# Stepwise substitutions in a nanobody designed against a YciI family protein

The target is a YciI family protein from Cupriavidus.

Target sequence: MLCIVFCCDREGSTELRKELQAVHRSYLSDWTDRICFSGPQQDQLGNAFVGSVFILNVVDYQQAVDFIQNEPYNAAGVFASVTIRRLSKGRFNPDLFDTVK

Starting nanobody, numbered sequentially along the chain: QVQLQESGGGLVQAGGSLRLSCAASGNISSFYASGWYRQAPGKEREFVAGIYGRDYADYADSVKGRFTISRDNAKNTVYLQMNSLKPEDTAVYYCAVSRRFVYRRADEYDYWGQGTQVTVSS

Here is the predicted structure of the unmutated complex.
Amino acid sequence: MLCIVFCCDREGSTELRKELQAVHRSYLSDWTDRICFSGPQQDQLGNAFVGSVFILNVVDYQQAVDFIQNEPYNAAGVFASVTIRRLSKGRFNPDLFDTVK
Amino acid sequence: QVQLQESGGGLVQAGGSLRLSCAASGNISSFYASGWYRQAPGKEREFVAGIYGRDYADYADSVKGRFTISRDNAKNTVYLQMNSLKPEDTAVYYCAVSRRFVYRRADEYDYWGQGTQVTVSS
């Protein structure tokens, strides 16, 4: 099952996010087989991180909940909001990912 | 139920070394986070070091470069190697474990040891 986990940063969380980046990446490596895509969200100009997004391939919705509940940014209070939605398969064009500038 | 027992504390001169051990009655590989905390008289319990997930080690700034946290799953034990000890390192040292990630917040750990005294003389 595909789930999107859409996370928005709390105002004033920039330094905490920087401090947690390494442990966050370590957490994601434990989930490598279940993350289809992830990335930090940016403001319109690309100058600051304002959230995180994860697209997971999980056995059920609860596994997406478990993922974000133990995720270091979320556990430390970096996110002001977390939204989880189930997705059906749609269009996927992985070759375009490599052309992002 | 998990029980934790610290050992390896004692009296040491400044510049010396100690190795603390935390033996667990349960399987410590089932816990995401293991950590060491310390409490000096009249102060709140403070973070010293944590080891998370596979092998990510995290240190308080005051001990970084001097202390090393490690875990031996076969021996069911967490260690804290303390080098270049200073009088300000004097405290009761506690180990703790959690099934979830805990970012340096003592009140979020699931199980605690009873503590071992470390005294560093000048």

All structures and binding outcomes here are computed predictions, and none is an experimental measurement.

## Step 1: F101N+Y103I

Incorporating F101N+Y103I is predicted to reduce affinity. The substitutions replace aromatic rings in the binder's CDR3 with an amide and a branched aliphatic side chain. Neither design has a reliably modelled binding mode, so contacts cannot explain the difference. The starting design remains the incumbent, the best so far.

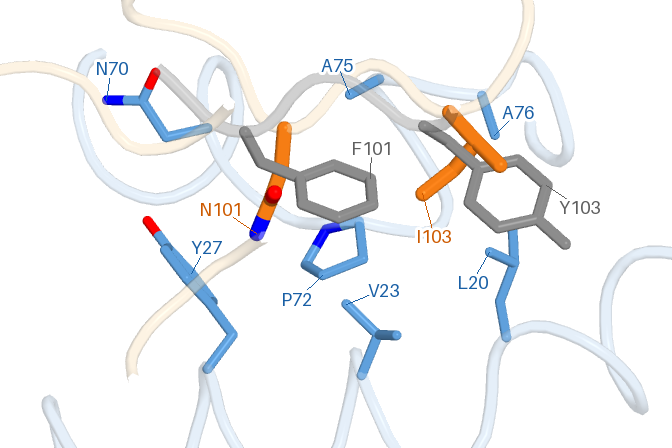
F101N+Y103I near target V23, N70 and P72, with old side chains in gray, new ones in orange and target residues in blue. The close-ups each come from a single predicted structure, whose polar contacts are dashed; the text follows the consensus of the predictions, so the two can differ.

## Step 2: D110Q

D110Q seems, in the prediction, to help binding. It removes a negative charge from CDR3, but Q110 makes no persistent contact with the target. Any benefit is presumably indirect, perhaps through loop conformation or overall charge. D110Q is carried forward.

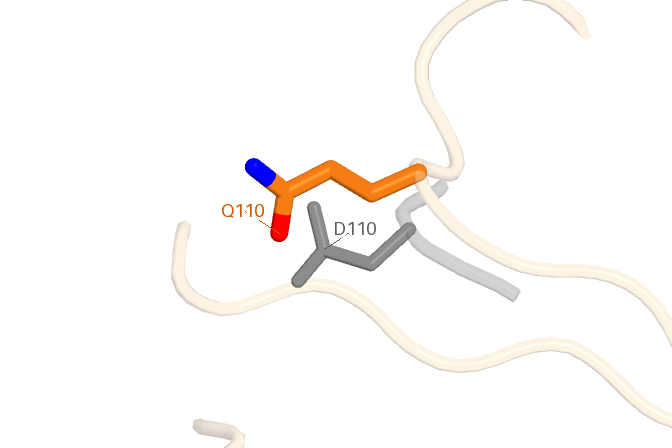
D110Q, with no target residue near enough to be drawn.

## Step 3: Y52F

In the Y52F variant, predicted recognition of the target improves over the incumbent. This CDR2 ring lies against target V23 with or without its hydroxyl, and the less polar phenylalanine plausibly suits a valine neighbour.

Other contacts also shift. Binder Y103 gives up its hydrogen bond and packing with target E19 and meets V23, while binder F101 gains contact with target N70. Binder D55 comes close to the like-charged target D30, a possible cost. Y52F is retained.

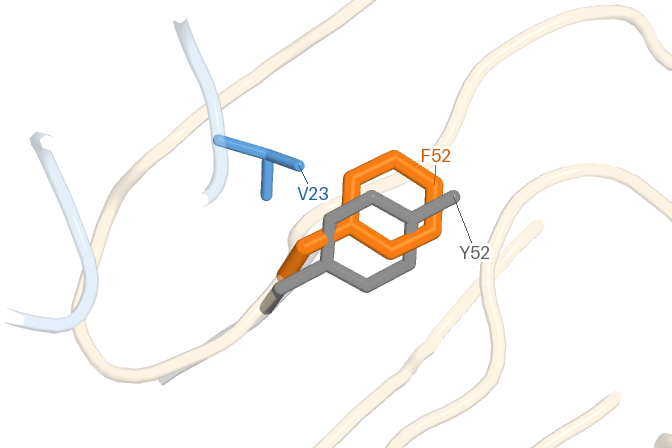
Y52F beside target V23.

## Step 4: V102T

Bearing V102T, the binder is predicted to bind much less strongly. V102 has no lasting target contact, yet exchanging a methyl for a hydroxyl leaves the complex without a dependable pose. The contacts do not explain this, although the valine may support the CDR3 conformation that presents F101 and Y103. The incumbent stands.

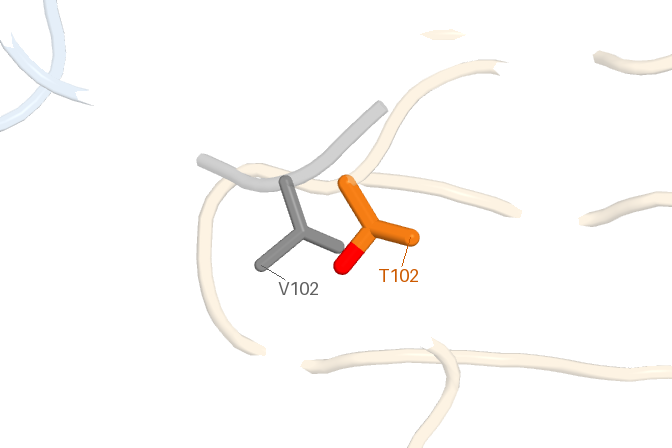
V102T, with no target residue within drawing range.

## Step 5: R54H+Y56W+R100L

Incorporating R54H+Y56W+R100L is expected to reduce affinity sharply. In the incumbent, R54 of CDR2 rests against target D30, forming a salt bridge and hydrogen bonds involving the backbone. Binder Y56 covers target A22, V23 and S26, and R100 of CDR3 hydrogen-bonds to target Q69.

Histidine is shorter than arginine and mostly neutral, tryptophan needs more room than tyrosine, and a leucine side chain cannot hydrogen-bond. Any of these could explain why no clear pose remains. None is kept.

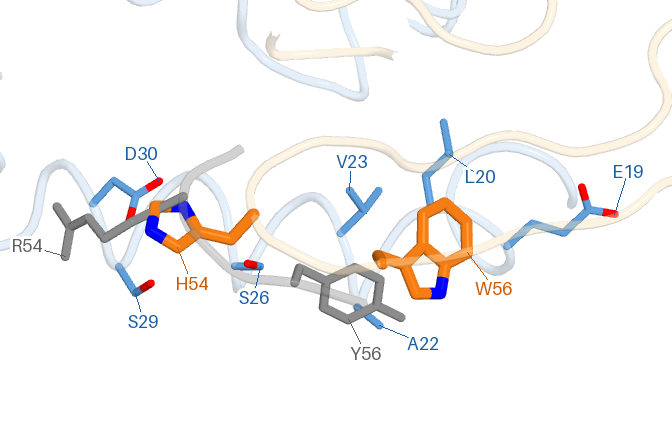
R54H and Y56W near target A22, V23, S26 and D30.

## Step 6: R54N+V102T+Y103P

R54N+V102T+Y103P appears to hurt predicted binding severely. Asparagine cannot form a salt bridge with target D30, and proline constrains the backbone while removing the ring that contacts target L20 and V23. The pose becomes uncertain, but V102T alone already has that effect, so the cost of the other substitutions is unknown. The incumbent is unchanged.

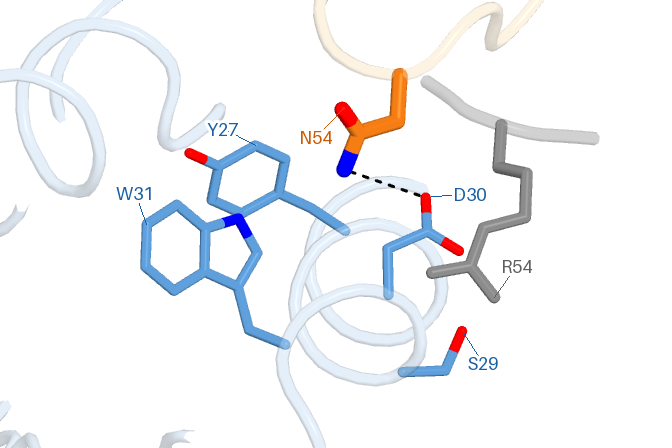
R54N near target Y27, S29, D30 and W31.

## Step 7: Y56F+F101M

In the Y56F+F101M variant, modelled recognition is far poorer than in the incumbent. Binder F101 ordinarily sits against target V23, N70, P72 and A75, with a backbone hydrogen bond to N70. Methionine makes this side chain flexible, while Y56F removes a hydroxyl from the ring beside target A22, V23 and S26. No reliable pose results, and this step cannot separate the effects. The pair is discarded.

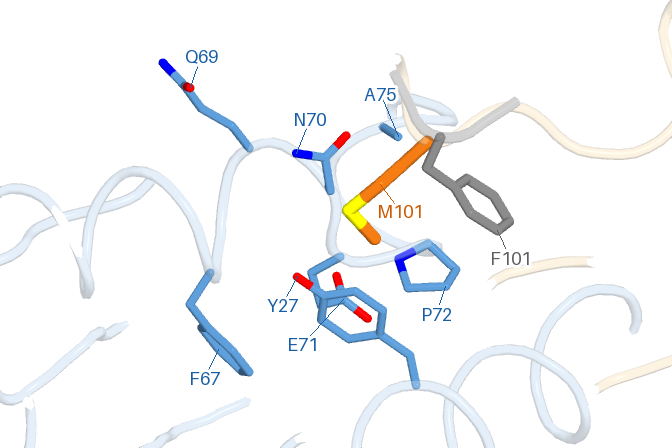
F101M, overlaid on the incumbent's pose, near target N70, P72 and A75.

## Step 8: R100G+F101Y+Y103E

Bearing R100G+F101Y+Y103E, the binder is expected to bind far less strongly. Glycine removes the side chain that reaches target Q69, tyrosine adds a hydroxyl near P72 and A75, and glutamate puts charge where a ring meets L20 and V23. A poorer match to this largely nonpolar surface may contribute to the unsettled pose. The incumbent stays.

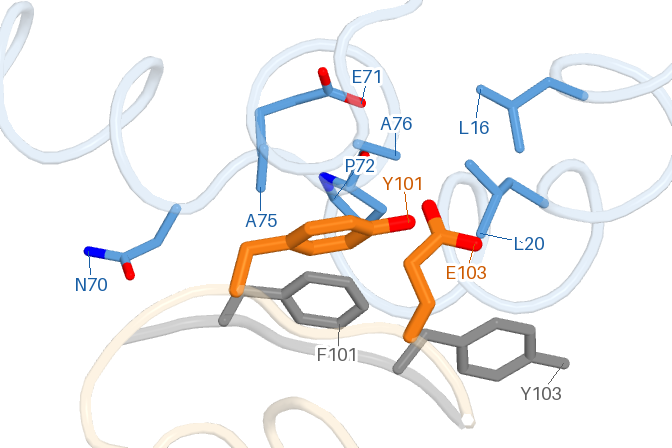
F101Y and Y103E, overlaid on the incumbent's pose, near target L20, N70, P72 and A75.

## Step 9: Y32L

Incorporating Y32L is predicted to lower affinity. In CDR1, Y32 contacts target Y27 and N70, whereas the smaller leucine keeps only N70. Losing the contact with Y27 is a plausible cost in this background, although the binder remains docked. Y32 stays in the incumbent.

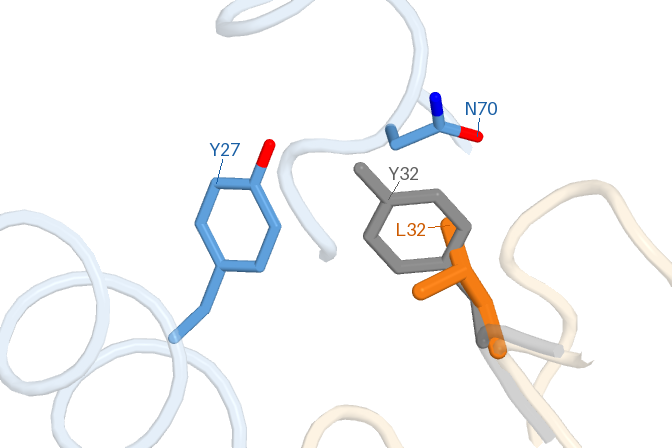
Y32L beside target Y27 and N70.

## Step 10: R100Q+Y103F

R100Q+Y103F seems, by computation, to hurt binding greatly. Glutamine can hydrogen-bond but may fall short of target Q69, and phenylalanine preserves the ring that meets L20 and V23 but lacks the hydroxyl. Even these modest changes leave no well-defined pose, and either could be responsible. Neither is adopted.

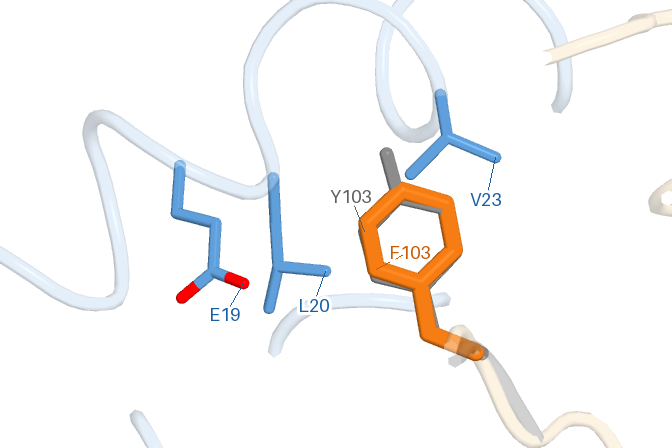
Y103F near target E19, L20 and V23.

## Step 11: D58I+R99G+F101Y

In the D58I+R99G+F101Y variant, predicted recognition falls far below that of the incumbent. Binder D58 has no stable target contact and R99 only grazes target N70, leaving F101 as the only substantial contact altered. Its added hydroxyl may fit poorly, as in step 8, but glycine could equally loosen CDR3. The pose is unresolved and the variant is dropped.

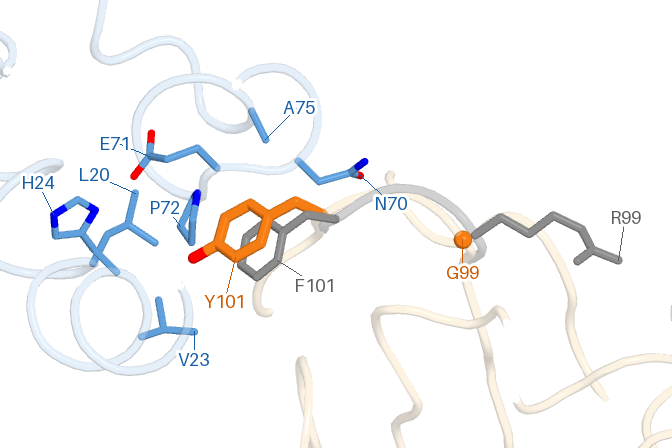
R99G and F101Y, overlaid on the incumbent's pose, near target V23, N70, P72 and A75.

## Step 12: F101M+E108A

Bearing F101M+E108A, the binder is predicted to bind much more strongly. M101 keeps the backbone hydrogen bond to target N70 and the packing against N70, P72 and A75, but loses V23. Position 108 in CDR3 has no sustained target contact as either residue.

No added contact accounts for the gain. Methionine may conform better to the surface, or removing another CDR3 negative charge may help, as suggested for D110Q. The contrast with step 7 implies that Y56F is harmful, that E108A is helpful, or both. F101M+E108A joins the incumbent.

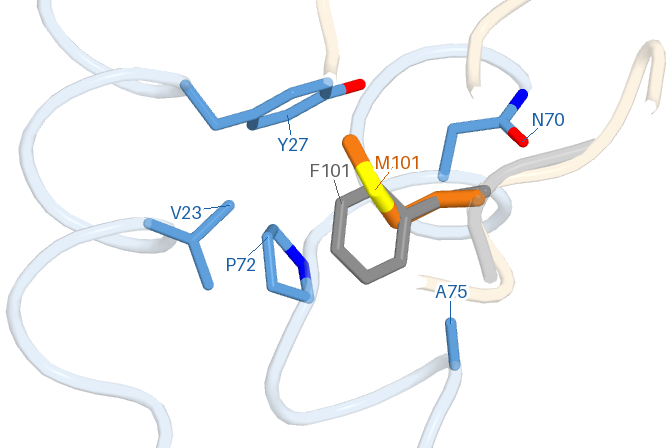
F101M near target V23, Y27, N70, P72 and A75.

## Step 13: Y32Q+Y56S+R105M

Incorporating Y32Q+Y56S+R105M is expected to cut affinity substantially. It removes the rings that meet target Y27 and N70 and target A22, V23 and S26. In CDR3, R105 hydrogen-bonds to the backbone of target A75 and leans on A76, and methionine lacks its side-chain donors. The model finds no convincing pose, with no single cause identifiable. The incumbent holds.

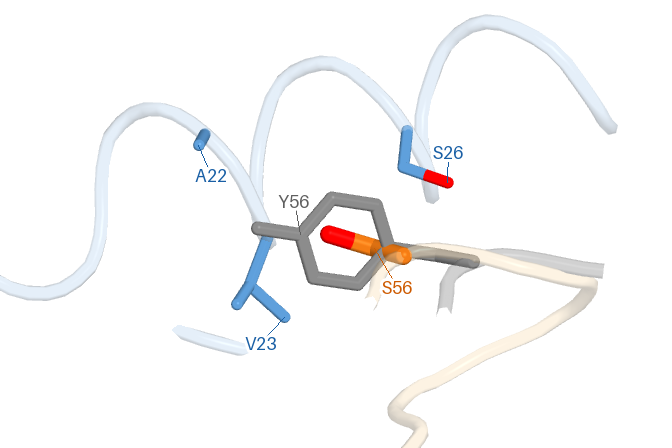
Y56S beside target A22, V23 and S26.

## Step 14: Y32F+G53L+R100K

Y32F+G53L+R100K appears strongly detrimental to predicted binding. Binder G53 just brushes target D30, so leucine could crowd the interface or strain CDR2. Phenylalanine keeps the ring beside target Y27, and lysine keeps the charge near Q69 with different hydrogen-bonding geometry. The pose is indeterminate, so these conservative changes cannot be judged separately. All are set aside.

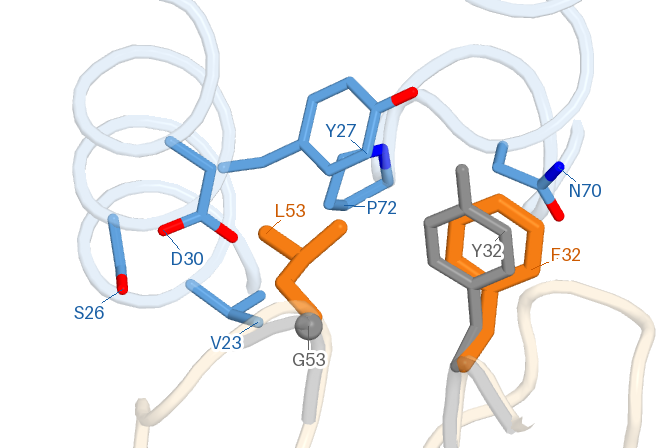
Y32F and G53L, overlaid on the incumbent's pose, near target Y27, D30 and N70.

## Step 15: Y56A+R100S+M101I

In the Y56A+R100S+M101I variant, computed recognition is much poorer than in the incumbent. Alanine offers little surface to target A22, V23 and S26, and serine is probably too short to reach Q69. Isoleucine branches close to the backbone that bonds to target N70. These changes may jointly destabilize the pose, which is no longer defined. The incumbent is retained.

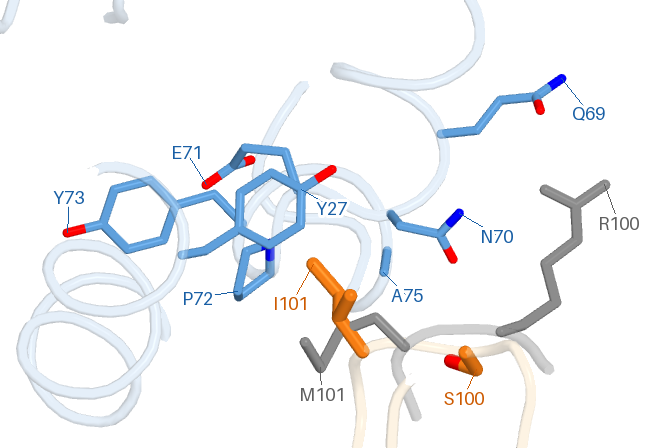
R100S and M101I, overlaid on the incumbent's pose, near target Q69, N70, P72 and A75.

## Step 16: Y32Q

Bearing Y32Q alone, the binder is predicted to bind far less strongly. The ring against target Y27 and N70 becomes a flexible amide, and no trustworthy pose remains. Leucine stays docked in step 9, suggesting that this position needs nonpolar bulk. Y32Q could by itself account for step 13, and it is not kept.

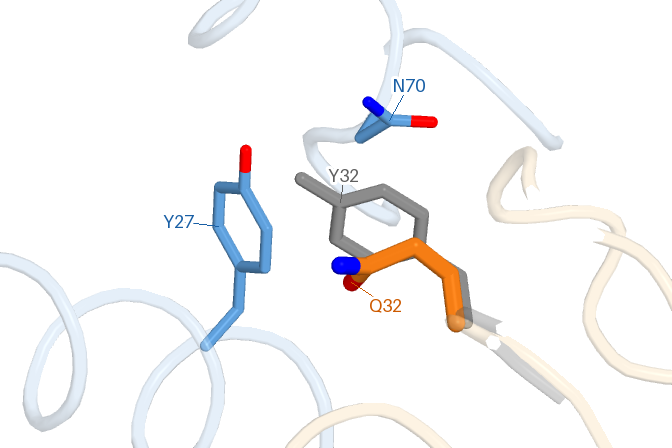
Y32Q beside target Y27 and N70.

## Step 17: Y32G+R54I+Y103L

Incorporating Y32G+R54I+Y103L is expected to reduce affinity drastically. Glycine leaves no side chain for target Y27 and N70, isoleucine cannot pair with the charge of D30, and leucine presents a smaller surface to L20 and V23. With every CDR altered, the uncertain pose cannot be traced to one substitution. The incumbent remains.

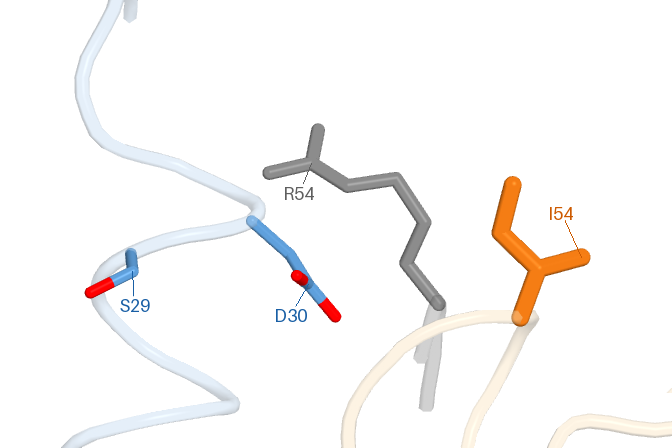
R54I, overlaid on the incumbent's pose, near target S29 and D30.

## Step 18: Y32L+S34L+R99K

Y32L+S34L+R99K seems, in the model, to help binding. As in step 9, L32 keeps target N70 and loses Y27. Position 34 in CDR1 makes no consistent target contact before or after, and K99 only skims N70, as R99 does.

These contacts do not explain the gain. Since Y32L alone is unfavorable in the earlier background, S34L, R99K or the substitutions from step 12 may compensate, perhaps through packing within the binder. The whole set is carried forward.

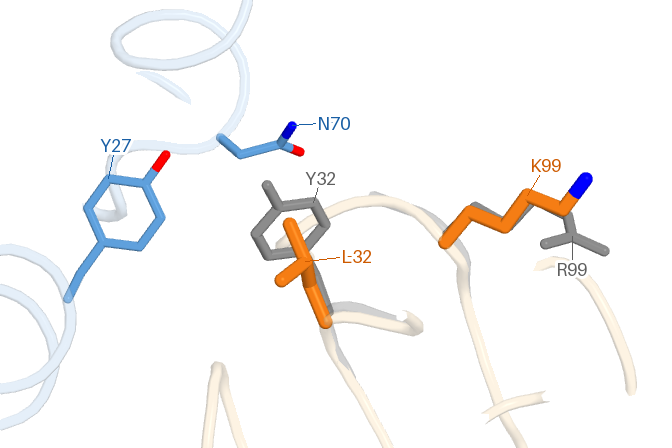
Y32L and R99K near target Y27 and N70.

## The resulting design

The best design overall carries Y32L+S34L+Y52F+R99K+F101M+E108A+D110Q. It is predicted to bind far better than the starting nanobody, and its interface is modelled with confidence.

Final sequence: QVQLQESGGGLVQAGGSLRLSCAASGNISSFLALGWYRQAPGKEREFVAGIFGRDYADYADSVKGRFTISRDNAKNTVYLQMNSLKPEDTAVYYCAVSKRMVYRRADAYQYWGQGTQVTVSS

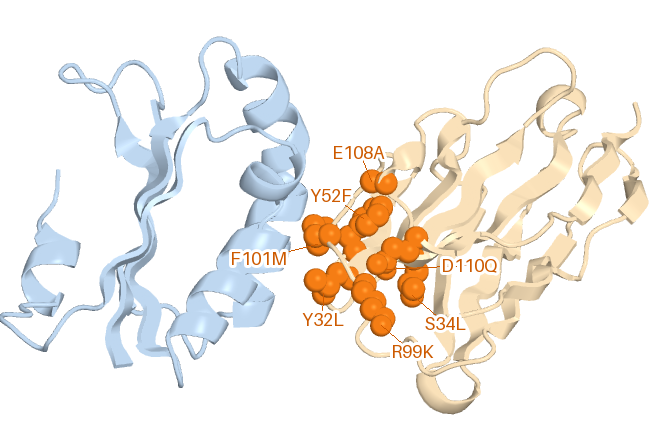
The final complex, with the target in pale blue, the binder in pale orange and side chains that differ from the start as orange spheres.

## What the target wants from a binder

The predictions favor nonpolar packing on a helical surface, supported by hydrogen bonds. Binder Y56 covers target A22, V23 and S26, and Y103 covers L20 and V23. A flexible, nonpolar M101 fits against target N70 and P72 and bonds to N70 through its backbone. Position 32 appears to need nonpolar bulk beside N70, with leucine favored only in combination.

Long hydrogen-bonding side chains supply the polar contacts: binder R54 meets target D30, R100 meets Q69, and R105 meets the backbone of A75 while resting on A76. R54 keeps its hydrogen bonding in the final model, though not the salt bridge. Binder D55 remains near target D30, a possible repulsion that no step tests.

The predictions also favor phenylalanine at binder position 52 and neutral residues at 110 and possibly 108. They argue most directly against glutamine at 32 and threonine at 102, even though V102 has no lasting target contact. Every variant replacing R54, Y56, R100, Y103 or R105 fares worse, so these are best preserved, although each is tested only alongside other substitutions.